# Mutating a minibinder against catabolic 3-dehydroquinase 1

The target is catabolic 3-dehydroquinase 1: MGKSILLINGPNLNLLGTREPQIYGSTTLADVEASCKAHAESLGATLATFQSNHEGAIIDRIQAARGNVDGIVINPGAFTHTSVAIRDALLGVGIPFIELHVSNVHAREPWRHHSYFSDKAAGIIVGLGVYGYKVAVEHVALNFKERAIL

The starting minibinder is: MSDEDKKLVIIYLEPDVSEESKQRILEVLKENFGLDASKLKPPYEYEGRKFWKYETDDYVFGIRFDNDDPDDFQ

This is the structural model for those sequences.
């Protein structure tokens, strides 16, 4: 029985690869999702993907993963700095998660210096560009424990 | 170039990764980001955790492949 992995991308990440490509590169979110699904499959795992600009939709998707997912990879976007609600959803379902950012989220702006996820995350990946997604997915596939079944 | 002007790379993973996986990640960091693993610096603090610090002209790296605090090795 292989690992079941959920990749969540928060607000504005649907624009990856099309906005500011000199900062974020030209790889789209669809490209990332396809590459990560293929990579997970090559490791005997499965990957489901979800992106939303809506905090509540992300919370609902996390809740729907309860009992069905071995690990979550989440790039929370700007919700990194504001969303206790998403943090509480992750902790509430008890699924270990990796916090991911394509670029350095500690920009010069004071409100971007803190993460509501890092103290509880089973992994933190910042600044590797889109390669960070592959690292995170591979880590869940190879190293996370399978959820208790039966 | 000062540390404030450098890009930040953070890698923290638990549970610990296999030595093979560590080497794949480190090789990508060496080839694409210029990491020199022999040039260890005083620990870097990020989000309340301490990391093994490395740096190049363009990057500061905080790397920790397990739950061990760098200061716990004293």
């Amino acid at each position: 029985m292989g690992k079941s992995i959920l990749l969540i991308n928060g607000p504005n990440l649907n624009l990856l690869g099309t906005r500011e490509p000199q900062i974020y590169g030209s790889t789209t979110l669809a490209d990332v999702e396809a590459s990560c699904k293929a990579h997970a499959e090559s490791l005997g795992a499965t990957l489901a993907t979800f992106q939303s600009n809506h905090e509540g939709a992300i919370i609902d998707r996390i809740q729907a993963a309860r009992g069905n997912v071995d690990g979550i990879v989440i790039n929370p976007g700007a919700f990194t700095h504001t969303s206790v609600a998403i943090r509480d959803a992750l902790l509430g379902v008890g699924i270990p998660f990796i916090e991911l950012h394509v670029s350095n989220v500690h920009a010069r702006e004071p409100w971007r210096h803190h993460s509501y996820f890092s103290d509880k995350a089973a992994g933190i990946i910042v600044g590797l560009g889109v390669y960070g997604y592959k690292v995170a997915v591979e880590h869940v596939a190879l190293n996370f424990k399978e959820r208790a079944i039966l | 170039m000062s540390d404030e002007d450098k890009k930040l790379v953070i890698i923290y993973l638990e549970p610990d990764v296999s030595e093979e996986s560590k080497q794949r990640i480190l090789e990508v960091l060496k080839e694409n980001f210029g990491l020199d693993a022999s040039k260890l610096k005083p620990p870097y603090e990020y989000e309340g955790r301490k990391f093994w610090k490395y740096e190049t002209d363009d990057y500061v790296f905080g790397i920790r492949f397990d739950n061990d605090d760098p200061d716990d090795f004293q």

Every structure and every effect on binding described here comes from a computer prediction, not a laboratory measurement.

## Trial 1: K7Q, V28F, Y54F

On a budget reserved for better binders, do K7Q, V28F and Y54F qualify? They don't; predicted binding goes down. Binder position 28, in the first helix, rests against target Y131 as either valine or phenylalanine, and positions 7 and 54 make no lasting target contact. Elsewhere, binder E47 loses its hydrogen bond to the backbone of target S115, which may contribute. The starting design remains the current lead.

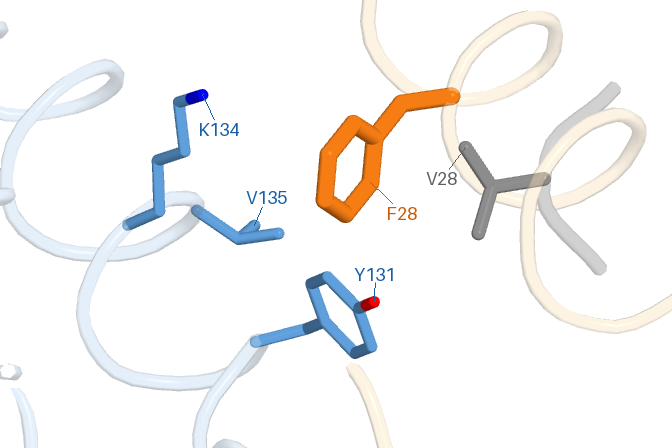
V28F beside target Y131, K134 and V135, with the old side chain gray, the new one orange and target residues blue. In every panel, a dashed line is a polar contact in that particular model; the text goes by what most predictions agree on, which may be fewer bonds.

## Trial 2: D16N, S21Q, V28F

What do D16N, S21Q and V28F do to the strength of the complex? They are predicted to strengthen it greatly. In a binder loop, D16 only grazes target N143, whereas N16 sits against it and hydrogen-bonds to its backbone. In the first helix, the short S21 hardly reaches the target, but Q21 lies against target L142 and hydrogen-bonds to N143. Binder F28 keeps the contact with target Y131.

The new amides plausibly drive the gain, though no mutation is tested alone. This variant becomes the current lead.

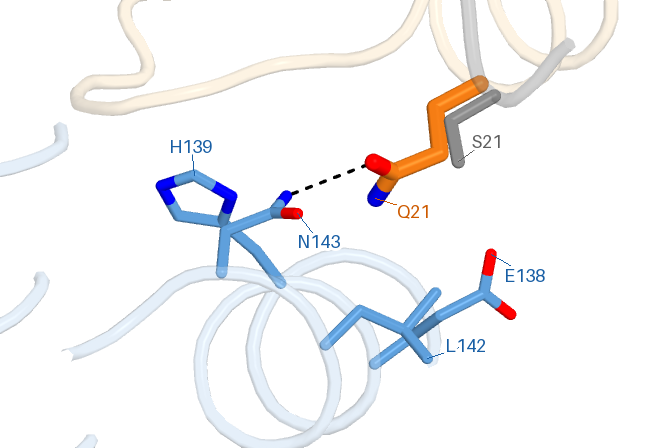
S21Q beside target E138, H139, L142 and N143.

## Trial 3: K7Q, I11V, F33Y

If K7Q, I11V and F33Y were made, would binding suffer? Yes, it is expected to. Binder positions 11 and 33 both stay against target L128, Y33 adds a hydrogen bond to the backbone of target G127, and Q7 only brushes the target. Binder L29 takes over from V9 as another partner for L128, so perhaps the altered hydrophobic packing costs more than the hydrogen bond returns.

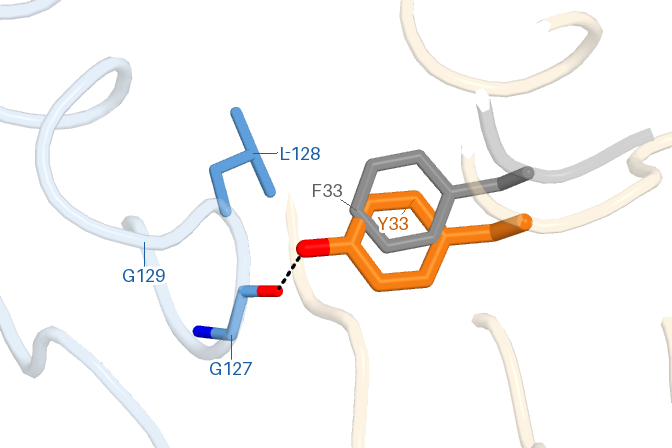
F33Y beside target G127, L128 and G129.

## Trial 4: E19K, Q21S, F28H

Do E19K, Q21S and F28H earn a place among better binders? They don't; predicted binding falls steeply. Returning binder position 21 to serine gives up the packing with target L142 and the hydrogen bond to N143, which suggests that glutamine's reach matters. Binder H28 still meets target Y131, though with a smaller, more polar ring. Position 19 has no regular target partner with either charge.

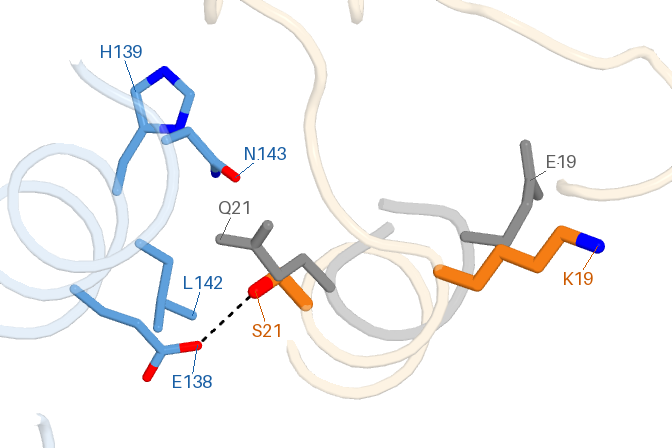
Q21S and E19K with target E138, H139, L142 and N143.

## Trial 5: L8V, L29R, Y46F

How do L8V, L29R and Y46F affect the strength of the complex? They weaken it sharply in the prediction, and no reliable bound arrangement emerges. In the current lead, binder L8 rests on target N104, binder L29 grazes target L128, and Y46 is only loosely involved. An arginine near hydrophobic L128 could be disruptive, but the cause cannot be traced.

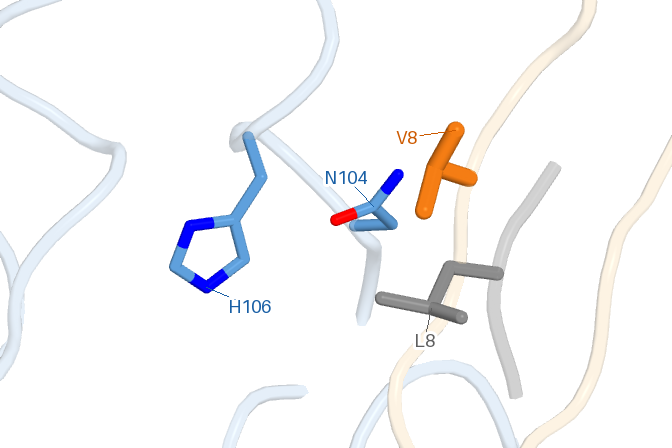
L8V with target N104 and H106, the variant overlaid on the earlier design's pose.

## Trial 6: L8M, L13H, E47D

Would binding suffer with L8M, L13H and E47D? Yes, it is predicted to suffer badly, and the binder can no longer be placed with confidence. Binder L13, on the first strand, normally nestles against target I125 and H139, where a polar histidine may fit poorly. Aspartate shortens the binder side chain that reaches target H114, S115 and S118, and methionine reshapes the one beside target N104. Any of these could contribute.

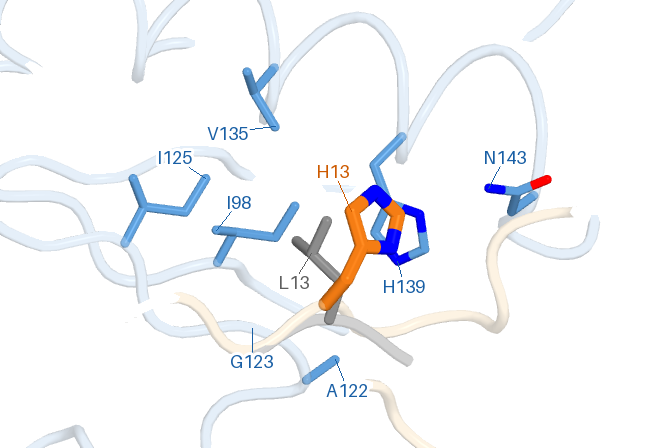
L13H with target I98, A122, G123, I125, V135, H139 and N143, the variant overlaid on the earlier design's pose.

## Trial 7: V17F, R24E, E47N

If only tighter binding is worth paying for, do V17F, R24E and E47N qualify? They don't; computed binding drops a long way. Binder R24 forms a salt bridge with target E138. Its replacement, E24, pairs with target K134 but brings a negative charge close to E138, probably causing repulsion.

The shorter binder N47 hydrogen-bonds to the backbone of target H113 and keeps S118, but lets go of H114 and S115. Binder F17 gains a contact with target H139 without rescuing the set.

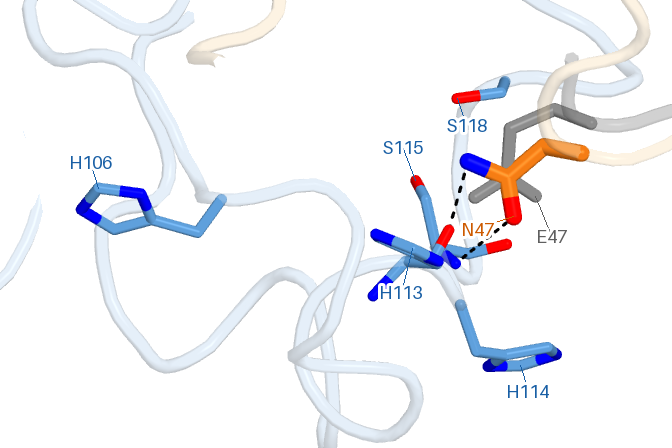
E47N beside target H106, H113, H114, S115 and S118.

## Trial 8: L8V, V9I, E14I

What happens to the complex with L8V, V9I and E14I? It is modelled as much weaker. Binder V8 trades packing against target N104 for a backbone hydrogen bond, and I9 only skims target L128, where V9 sits closely. Binder I14 preserves the backbone-mediated bonds to target A122 and H139. Nearby, binder Y12 slips off target A122 and G123, so looser packing along the first strand is a plausible cause.

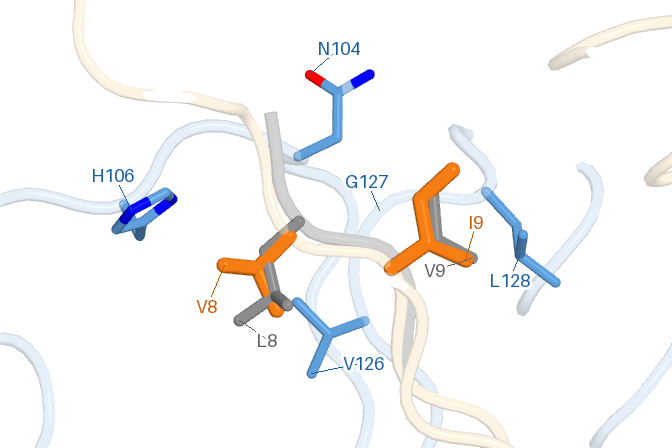
L8V and V9I with target N104, H106, V126, G127 and L128.

## Trial 9: I11F, R24Y, L29A

Would I11F, R24Y and L29A hurt binding? Yes, severely, according to a prediction that leaves the binder's placement uncertain. Tyrosine cannot replace the salt bridge from binder R24 to target E138. Binder I11 lies against target L128 and L29 grazes it, so enlarging one while shrinking the other may also spoil that fit.

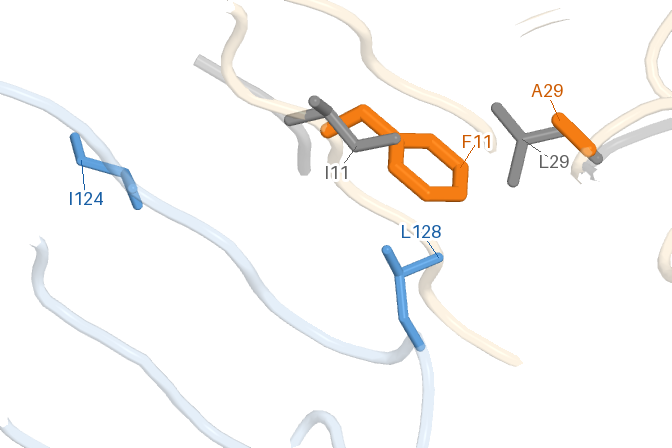
I11F and L29A with target I124 and L128, the variant overlaid on the earlier design's pose.

## Trial 10: E14I, P15M, F28L

Do E14I, P15M and F28L make the cut for improved binding? They don't; predicted binding falls heavily, with no dependable docked structure. In the current lead, the backbone of binder E14 bonds to target A122 and H139, and P15 leans on target F144. Removing the rigid proline may loosen this loop, while leucine at binder position 28 takes away the aromatic partner of target Y131.

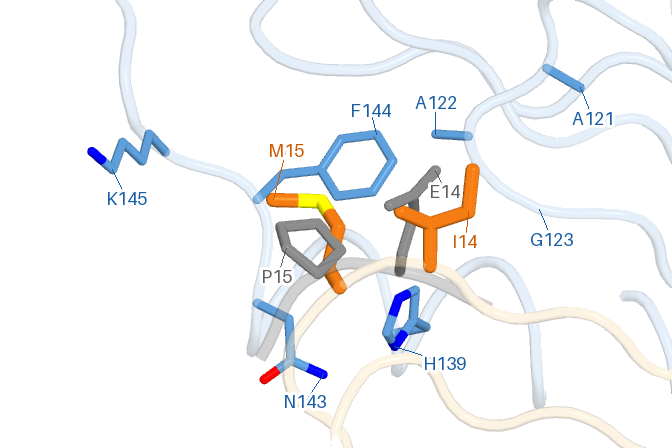
E14I and P15M with target A121, A122, G123, H139, N143, F144 and K145.

## Trial 11: D5E, E47Q, R64K

What do D5E, E47Q and R64K do to the strength of the complex? They are predicted to strengthen it. Binder Q47 keeps glutamate's contacts with target H114, S115 and S118, including the hydrogen bond to the S115 backbone, and adds one to the backbone of H113. Glutamine has the same reach as glutamate but can donate hydrogen bonds as well as accept them, which may suit this exposed backbone.

Binder positions 5 and 64 make no lasting target contact, though indirect effects remain possible. Despite losing the contact between binder V9 and target L128, this variant becomes the current lead.

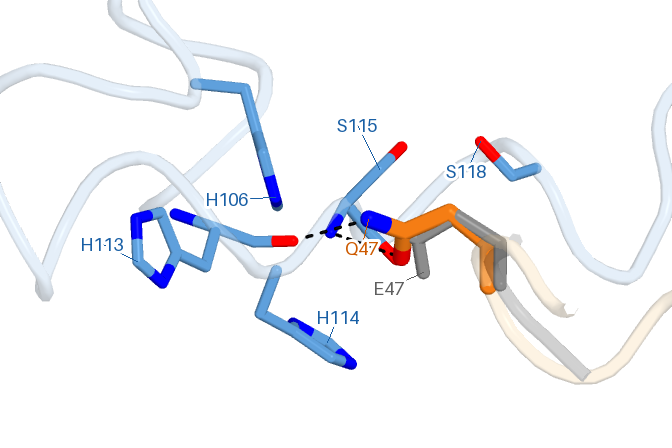
E47Q beside target H106, H113, H114, S115 and S118.

## Trial 12: K7Q, F33Y, E55S

If K7Q, F33Y and E55S were made, would binding suffer? Yes, the predicted loss is large. Binder Y33 again hydrogen-bonds to the backbone of target G127, Q7 settles against target N104, and position 55 stays out of the interface. Binder Y12 loses its contact with target A122, but the contacts do not readily explain so large a drop.

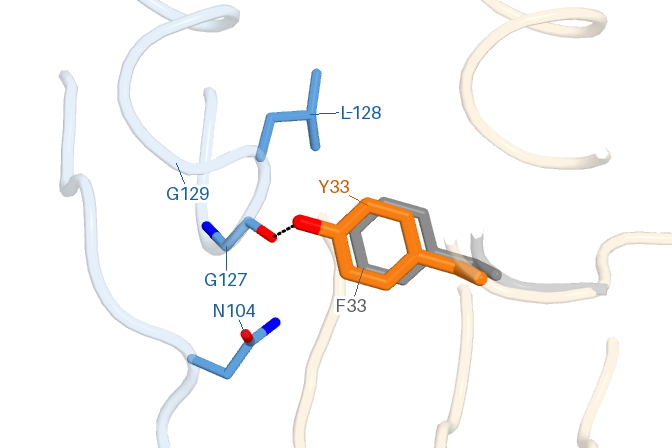
F33Y with target N104, G127, L128 and G129.

## Trial 13: Y12F, N16D, Q47N

With funds only for stronger binders, are Y12F, N16D and Q47N worth making? They aren't; modelled binding goes down sharply. Binder F12 keeps the tyrosine's contacts, but D16 loses the hydrogen bond to target N143 and most of its contact there. Binder N47 retains only target S118, giving up H113, H114 and S115. As in trial 7, asparagine appears too short to span that stretch.

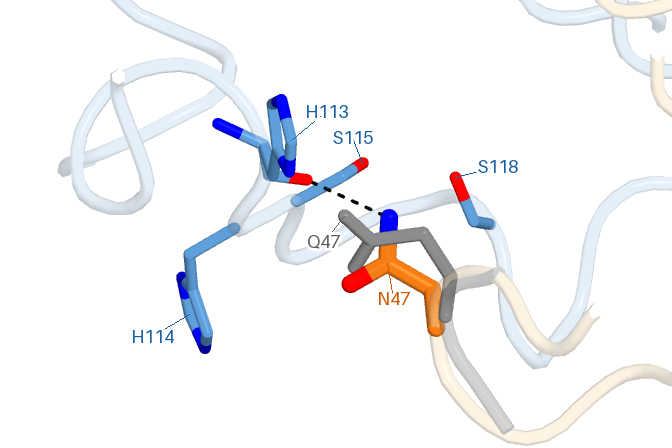
Q47N beside target H113, H114, S115 and S118.

## Trial 14: D3Q, Y12I, E14Y

How does the complex respond to D3Q, Y12I and E14Y? Its computed strength falls greatly. Binder I12 keeps the backbone pairing and packing with target I124 but no longer covers A122 and G123, a shallow surface that probably suits a flat ring. Binder Y14 preserves the glutamate's contacts, and position 3 has no regular target partner. Binder N16 also stops resting against target N143.

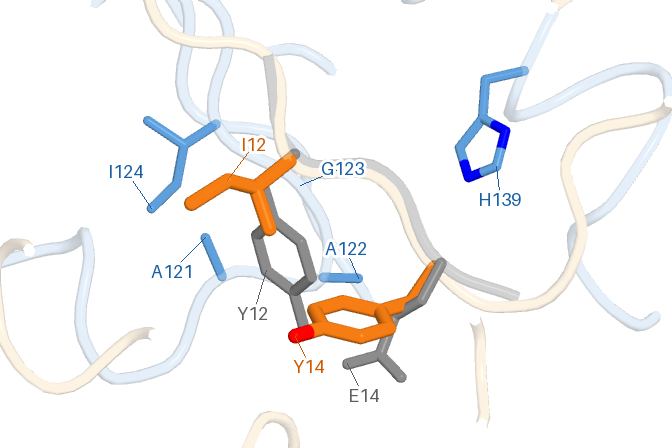
Y12I and E14Y with target A121, A122, G123, I124 and H139.

## Trial 15: K6D, E14Y, V17Q

Would K6D, E14Y and V17Q cost any binding? Yes, a great deal in the prediction, which yields no trustworthy bound arrangement. In the current lead, binder K6 only brushes target N104, and V17 only brushes target H139 and N143. Binder E14 hydrogen-bonds through its backbone, as tyrosine also does in trial 14. These contacts leave the loss unexplained.

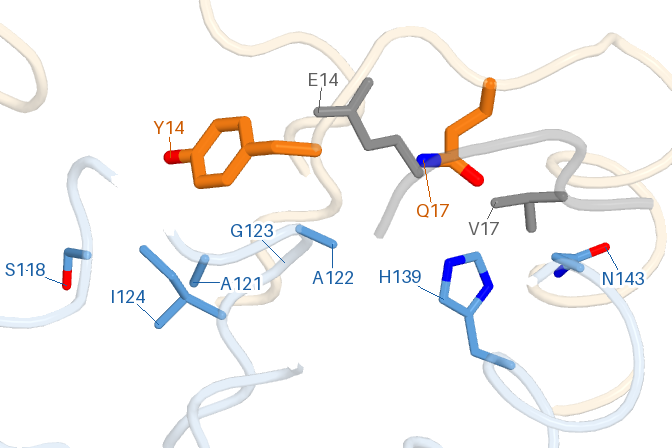
E14Y and V17Q with target S118, A121, A122, G123, I124, H139 and N143.

## Trial 16: N16D, Q21L, F28Y

Do N16D, Q21L and F28Y qualify as an improvement? They don't; predicted binding is far lower. Binder D16 and L21 both give up hydrogen bonds to target N143, and the leucine lies against target E138 and H139 instead of L142. Binder Y28 stays on target Y131. New bonds near the binder's N-terminus, including a salt bridge from E4 to target R108, do not compensate, which again points to the value of the amides.

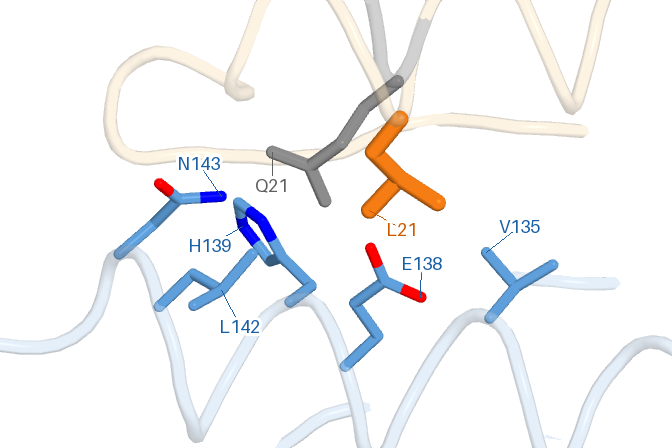
Q21L beside target V135, E138, H139, L142 and N143.

## Trial 17: M1L, E5K, R24W

What do M1L, E5K and R24W do to the strength of the complex? They are expected to weaken it greatly. Binder W24 leans on target Y131 in place of arginine's salt bridge to E138, and neighboring binder I25 loses its contact with target V135. Positions 1 and 5 stay out of the interface, making the change at 24 the likeliest cause.

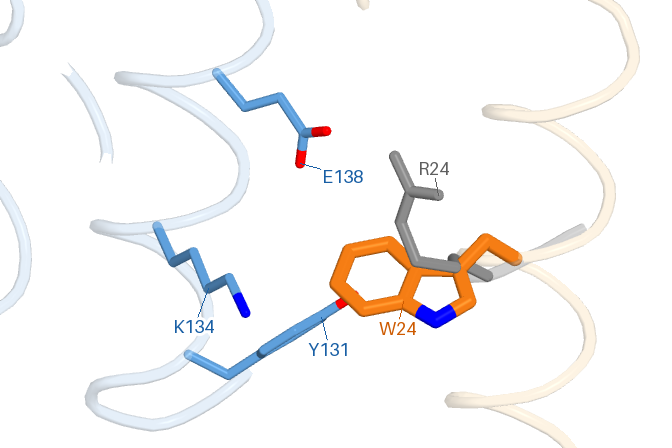
R24W beside target Y131, K134 and E138.

## Trial 18: I25M, F33N, Y46R

Would binding suffer with I25M, F33N and Y46R? Yes, modelled binding suffers heavily. Binder M25 only skims target V135, the small, polar N33 leaves target L128, and R46 loses even the tyrosine's light contacts. The first helix thus gives up hydrophobic packing, which may explain why more distant contacts also go, including the bond from binder Q47 to target H113.

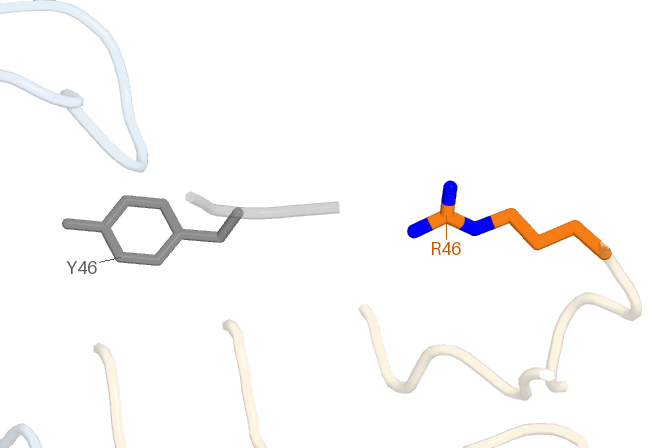
Y46R with the old binder overlaid on the new pose and no target residue close enough to draw.

## The final design

The best design is the lead from trial 11, which carries D5E, D16N, S21Q, V28F, E47Q and R64K. It is predicted to bind far better than the start, with a confidently modelled interface.

Its sequence is: MSDEEKKLVIIYLEPNVSEEQKQRILEFLKENFGLDASKLKPPYEYQGRKFWKYETDDYVFGIKFDNDDPDDFQ

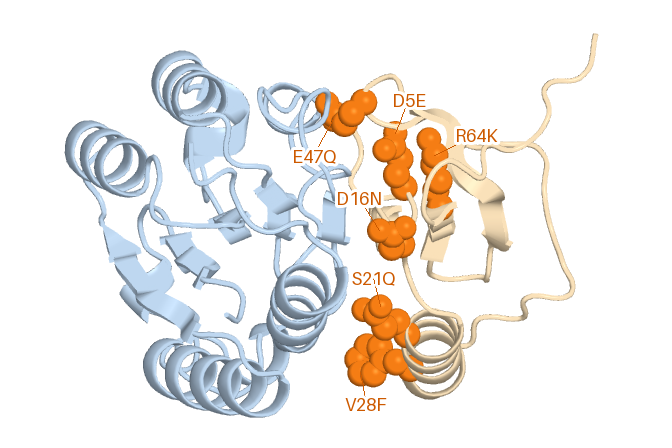
The whole final complex, with the target pale blue, the binder pale orange and side chains that differ from the start as orange spheres.

## What this target wants

The predictions favor a binder strand and adjoining loop whose backbone, at I10, Y12 and E14, pairs with target V126, I124 and A122. Along that strand they favor leucine at 8, an aromatic ring at 12, and hydrophobic side chains at 10, 11 and 13. Binder I11 and F33 share target L128, while binder P15, I25 and F28 meet target F144, V135 and Y131 respectively.

Around this core, the favored groups are polar: binder R24 opposite target E138, the amides N16 and Q21 at target N143, Q47 along the target backbone at H113 and S115, and R49 at the backbone of target S118, D119 and A121.

Because the mutations come in groups, each warning is an inference. The predictions disfavor shortening binder position 47, removing the amide at 16 or 21, losing the positive charge at 24, and putting more polar groups at 13, 28 or 33. Every variant that replaces binder L8 or E14 also fares much worse, even when the backbone bonds survive.